# Substitutions in a nanobody against phosphoheptose isomerase

The target is bacterial phosphoheptose isomerase: MSFDVTAFYKAEFAEQRAVAQATEAALQKPFAGLLTACVTSVRNGGKIMLFGNGGSAADAQHLATELTVRYKKDRPAIAAIALTTDSSALTAGGNDLGFDHIFARQIEALGRPGDIALGISTSGKSPNVVLALKQAKKMGLITAAFSGKGGGDLPGLAEHLLVVPSDTTARIQEMHITLGQMLCGAIEIELGYVK

The starting nanobody, numbered sequentially rather than by an antibody scheme: EVQLVESGGGLVQAGGSLRLFCAASGFTSDIVLMAWLRQAPGKRREWVAMIFSDGSTWYADSVKDRFTISRDNAKNTVSLQMNSLKPEDTAIYFCAAWADANGNPASSVQHWGQGTQVTVSS

All structures and effects on binding described here are computed, not measured.

## Mutant 1

Of the starting template and its Phe52→Trp + Ser107→Asp mutant, the template is predicted to be by far the better binder. Its CDR2 residue Phe52 rests on target Gln21 and Ala25, while Ser107 in CDR3 lies against target Leu161. The mutant cannot be placed reliably, so any cause is an inference: the larger ring may crowd the helix, or the carboxylate may sit poorly beside leucine.

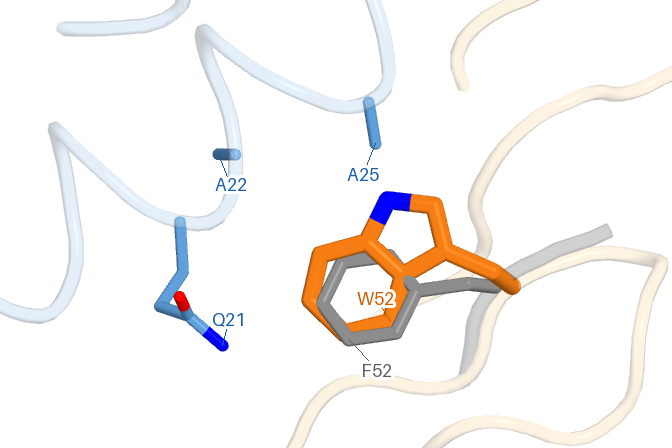
Phe52→Trp is laid onto the template's pose near target Gln21, Ala22 and Ala25, with the old side chain gray, the new one orange and target residues blue. Throughout, dashed lines are the polar contacts of just the one model drawn; some don't hold up in repeat predictions, and the text doesn't count them.

## Mutant 2

Making Trp98→Phe + Asp100→Arg + Ser108→Tyr in CDR3 would probably compromise binding. In the template, Trp98 leans on target Pro165, Asp100 forms a salt bridge with target Lys29, and Ser108 grazes target Ala26, Leu27 and Val163. Arginine would put a positive charge near that lysine, but the mutant has no dependable pose to confirm repulsion.

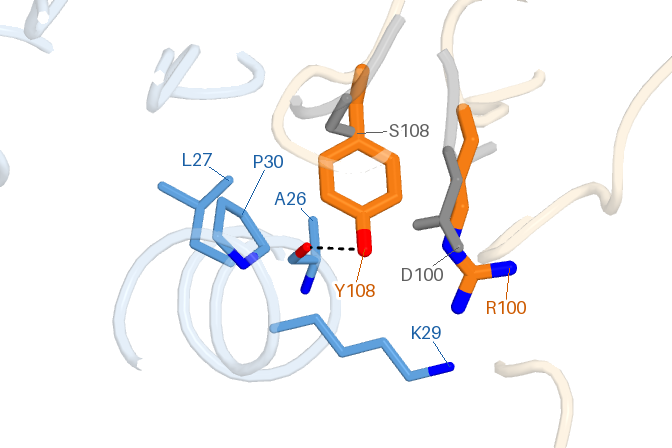
Ser108→Tyr and Asp100→Arg appear with target Ala26, Leu27, Lys29 and Pro30.

## Mutant 3

Carrying Met50→His + Trp98→Phe + Ser108→Tyr, the nanobody is predicted to underperform the template badly. Met50 in CDR2 normally covers target Ala18, Gln21 and Ala22. A rigid, polar histidine may suit those alanines less than flexible methionine does, although the mutant's placement is uncertain and both CDR3 substitutions also occur in the previous loss.

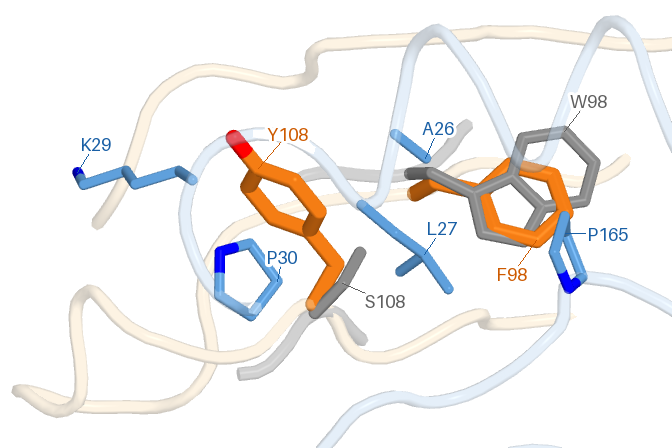
Ser108→Tyr and Trp98→Phe are drawn with target Ala26, Leu27, Lys29, Pro30 and Pro165.

## Mutant 4

In silico, the affinity of Trp98→Met + Gln110→His is about level with that of the template, which stays. Met98 keeps the contact with target Pro165 and adds Ala26, suggesting that a nonaromatic hydrophobe can serve here. CDR3 position 110 trades packing on target Gly150 for a glancing contact with Asp167, which also gains a salt bridge from framework Arg45. Gains and losses may cancel.

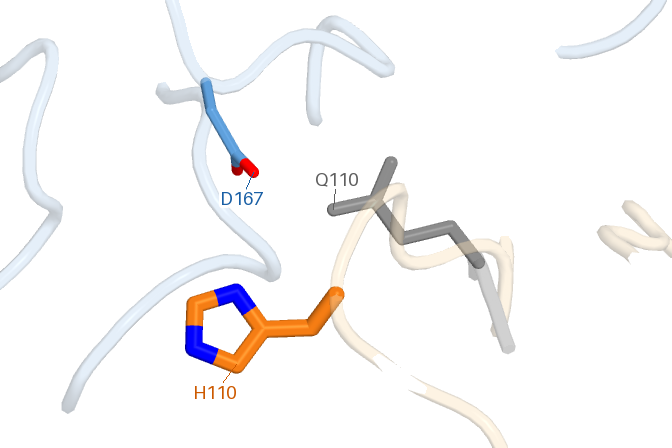
Gln110→His is shown by target Asp167, with the old binder laid onto the new pose.

## Mutant 5

Between the template and Phe52→Tyr + Trp98→Ile + Asp100→Phe, the prediction favors the template. Phenylalanine cannot preserve Asp100's salt bridge to target Lys29, isoleucine offers target Pro165 less surface, and tyrosine adds a hydroxyl near target Gln21 and Ala25. With no trustworthy binding mode for the mutant, any of these could be responsible.

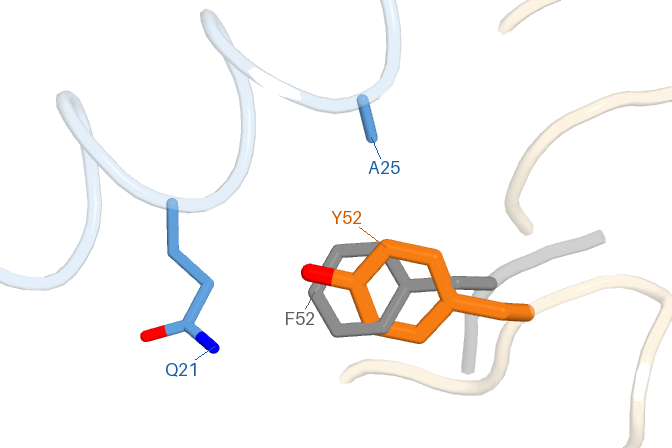
Phe52→Tyr appears beside target Gln21 and Ala25.

## Mutant 6

Introducing Asp100→Tyr + Val109→Phe would probably improve binding, and this mutant becomes the template. Tyr100 gives up the salt bridge and instead lies against target Lys29 and Pro30. Further along CDR3, Phe109 brushes target Gly150, whereas valine had no consistent partner. Burying nonpolar surface may repay the lost charge pair, though neither substitution is tested alone.

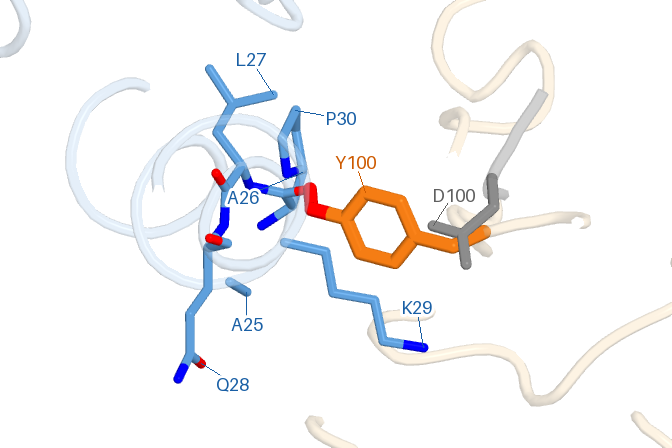
Asp100→Tyr is shown with the target stretch from Ala25 to Pro30.

## Mutant 7

With Tyr100→Ser + Phe109→Arg, the nanobody is expected to fall far short of the new template. Both newly acquired rings disappear, and no convincing pose emerges. Serine is probably too small to cover target Lys29 and Pro30, while arginine adds a charge that would be costly to bury near target Gly150.

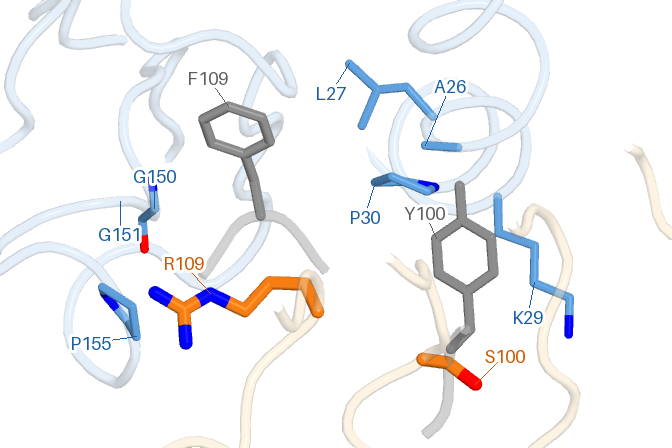
Tyr100→Ser and Phe109→Arg are laid onto the template's pose, with target residues including Lys29, Pro30, Gly150 and Pro155.

## Mutant 8

Computed affinity for Phe52→Tyr + Phe109→Asp drops steeply relative to the template. A hydroxyl joins the ring that meets target Gln21 and Ala25, and a carboxylate replaces the ring near target Gly150. Both polar groups may resist leaving water. The mutant's pose is unresolved, however, and Phe109's faint contact hardly explains so large a loss.

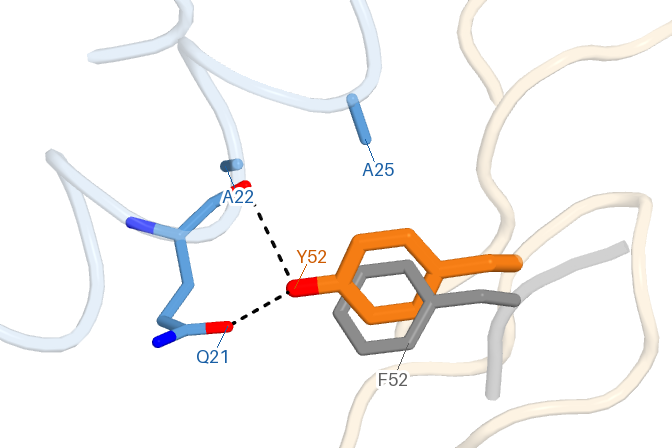
Phe52→Tyr is drawn with target Gln21, Ala22 and Ala25.

## Mutant 9

Set against Tyr100→Arg + Phe109→Gln, the template is much the better predicted binder. Flexible polar chains replace the rings beside target Lys29, Pro30 and Gly150, and the mutant finds no clear position on the target. Lost packing is a plausible cause, perhaps compounded by repulsion between binder Arg100 and target Lys29.

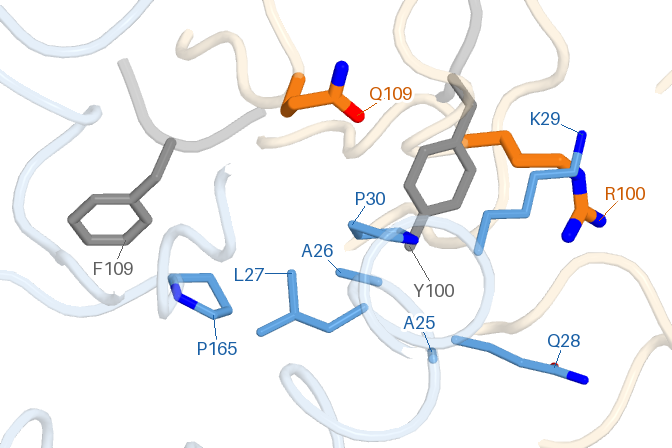
Tyr100→Arg and Phe109→Gln are superimposed on the template's pose, with target Ala25 through Pro30 and Pro165.

## Mutant 10

If Val32→Thr + Leu33→Phe + Ser107→Gly were made, binding would probably strengthen, so all three are carried forward. In CDR1, Phe33 keeps leucine's contact with target Ala22, while Thr32 only skims target Ala25 and Ala26, loosening valine's hold on Ala26. Gly107 lightly meets target Pro30 and Leu161, where the outgoing template's serine has no stable contact.

Binder Met50 and Trp98 also lose their contacts with target Gln21 and Ala26, respectively. These changes do not explain the gain, though a broader ring or a more flexible CDR3 might contribute.

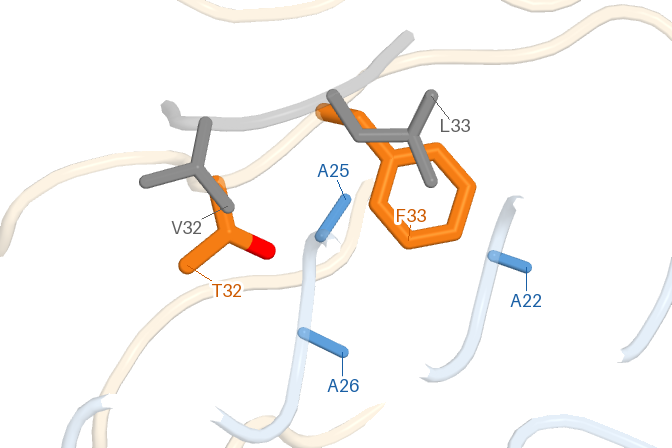
Leu33→Phe and Val32→Thr appear with target Ala22, Ala25 and Ala26.

## Mutant 11

The nanobody bearing Met50→Phe + Gly107→Glu is predicted to bind far less well than the updated template. Met50 fits against target Ala18 and Ala22, where a rigid ring may lack room. Glutamate puts an acid at the position near target Pro30 and Leu161, echoing mutant 1. Both explanations are tentative because no reliable complex is obtained.

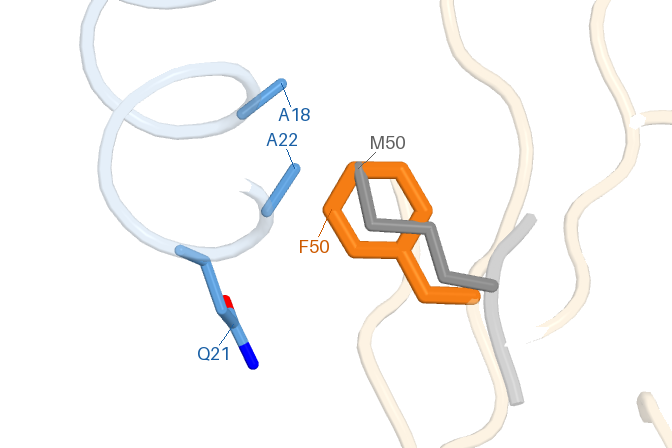
Met50→Phe is shown with target Ala18, Gln21 and Ala22.

## Mutant 12

In silico, Trp98→Phe + Pro105→Arg lowers affinity relative to the template. Phe98 still rests on target Pro165, while CDR3 position 105 exchanges a light touch on target Leu161 for marginal contacts with Gly156 and Glu159. No salt bridge appears with that glutamate. The smaller ring or the loss of proline's backbone restraint may account for the decline.

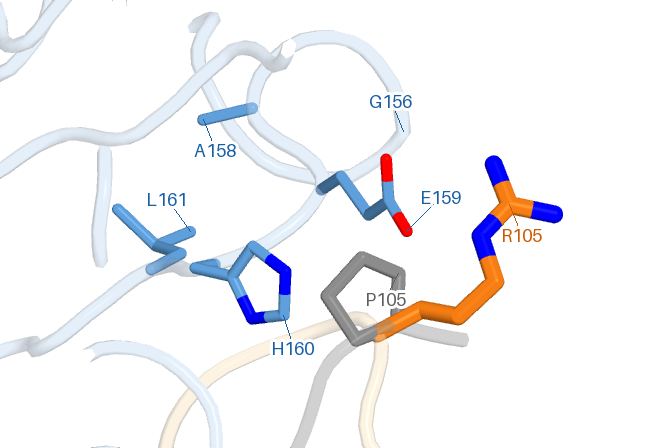
Pro105→Arg is drawn with target Gly156 and Ala158 through Leu161.

## Mutant 13

Of the template and Phe52→Tyr + Tyr100→Ile, the template is expected to bind far better. Tyr52 preserves the contacts with target Gln21 and Ala25, but Ile100 leaves target Lys29 and Pro30 and scarcely reaches Ala26. Binder Trp98 gains packing on that alanine. The contacts point to the loss of Tyr100, although every mutant containing Tyr52 has fared poorly.

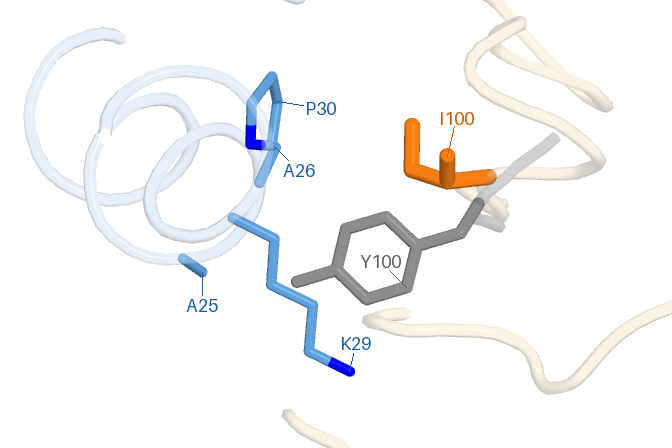
Tyr100→Ile appears with target Ala25, Ala26, Lys29 and Pro30.

## Mutant 14

Adding Thr32→Ile + Ala106→Asp + Ser108→Leu would probably weaken binding. Yet Ile32 sits more firmly on target Ala25 and Ala26, Leu108 retains serine's packing on Ala26, and binder Tyr100 gains a hydrogen bond to that alanine's backbone. The cost may lie at CDR3 position 106: alanine only grazes target Pro30, Glu159 and Leu161, whereas aspartate presses against Glu159, bringing like charges together.

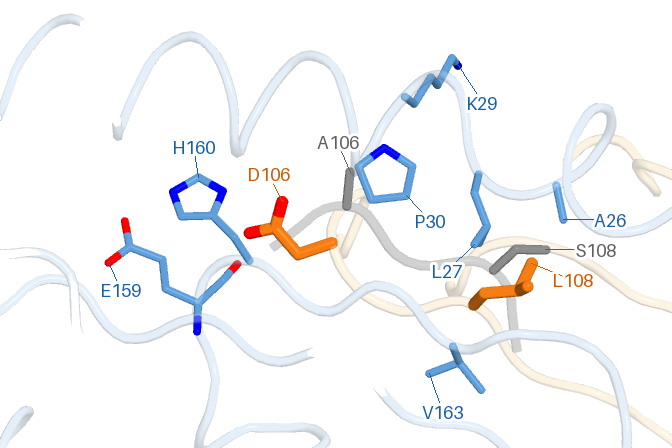
Ser108→Leu and Ala106→Asp are shown with target residues including Ala26, Pro30, Glu159 and Val163.

## Mutant 15

Carrying Ala101→Phe + Phe109→Trp, the nanobody is predicted to outperform the template, and both substitutions are kept. In the template, Phe109 now lies on target Pro155 and Leu161. Trp109 instead covers target Lys149, Pro165 and Ser166, a loop surface that may suit its broad ring.

Binder Arg45 gains a salt bridge to target Asp167, and Met50 and Trp98 recover target Gln21 and Ala26, respectively. CDR3 position 101 makes no lasting contact before or after, but an indirect contribution cannot be excluded.

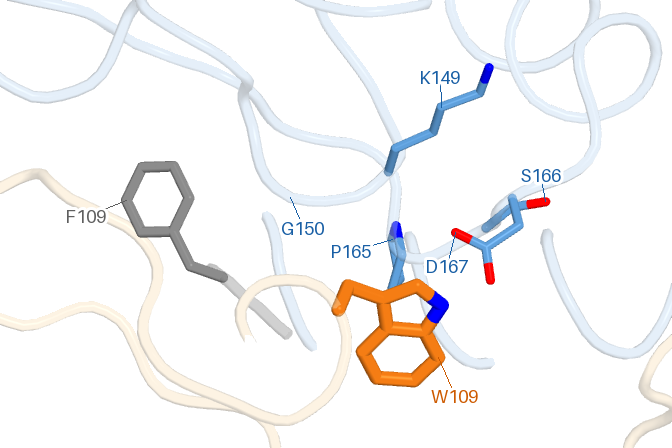
Phe109→Trp appears with target Lys149, Gly150 and Pro165 through Asp167, with the old binder laid onto the new pose.

## The resulting design

Mutant 15 is the best design overall, with far better predicted binding than the start and an interface modelled with moderate confidence. It carries Val32→Thr + Leu33→Phe + Asp100→Tyr + Ala101→Phe + Ser107→Gly + Val109→Trp.

Its sequence is: EVQLVESGGGLVQAGGSLRLFCAASGFTSDITFMAWLRQAPGKRREWVAMIFSDGSTWYADSVKDRFTISRDNAKNTVSLQMNSLKPEDTAIYFCAAWAYFNGNPAGSWQHWGQGTQVTVSS

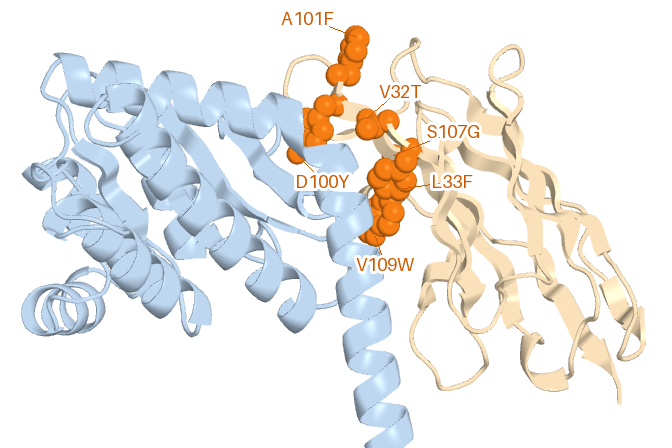
The whole complex shows the target in pale blue and the binder in pale orange, with side chains that differ from the start as orange spheres.

## What this target wants from a binder

The predictions favor hydrophobic, mostly aromatic cover for the target helix at Ala18, Gln21, Ala22 and Ala25, supplied by binder Phe33, Trp47, Met50, Phe52 and Trp58. Framework charges, never varied here, complement it: Arg44 pairs with target Glu12 and Glu15 despite nearby Arg171, Arg45 with target Asp167, and Asp61 with target Arg17.

In CDR3 they favor large rings at 98, 100 and 109. Trp98 covers target Ala26, Val163 and Pro165, though methionine appears tolerated in one pairing. Tyr100 ends up against target Leu27 and Pro30 and hydrogen bonds to the backbone of Leu161 and Val163, while Trp109 spans target Lys149, Pro165 and Ser166.

Because substitutions always come in groups, the warnings are provisional. The predictions disfavor replacing binder Met50, Phe52 or Tyr100, placing acids at 106 or 107, enlarging Ser108, and exchanging the ring at 109 for a charged or polar chain.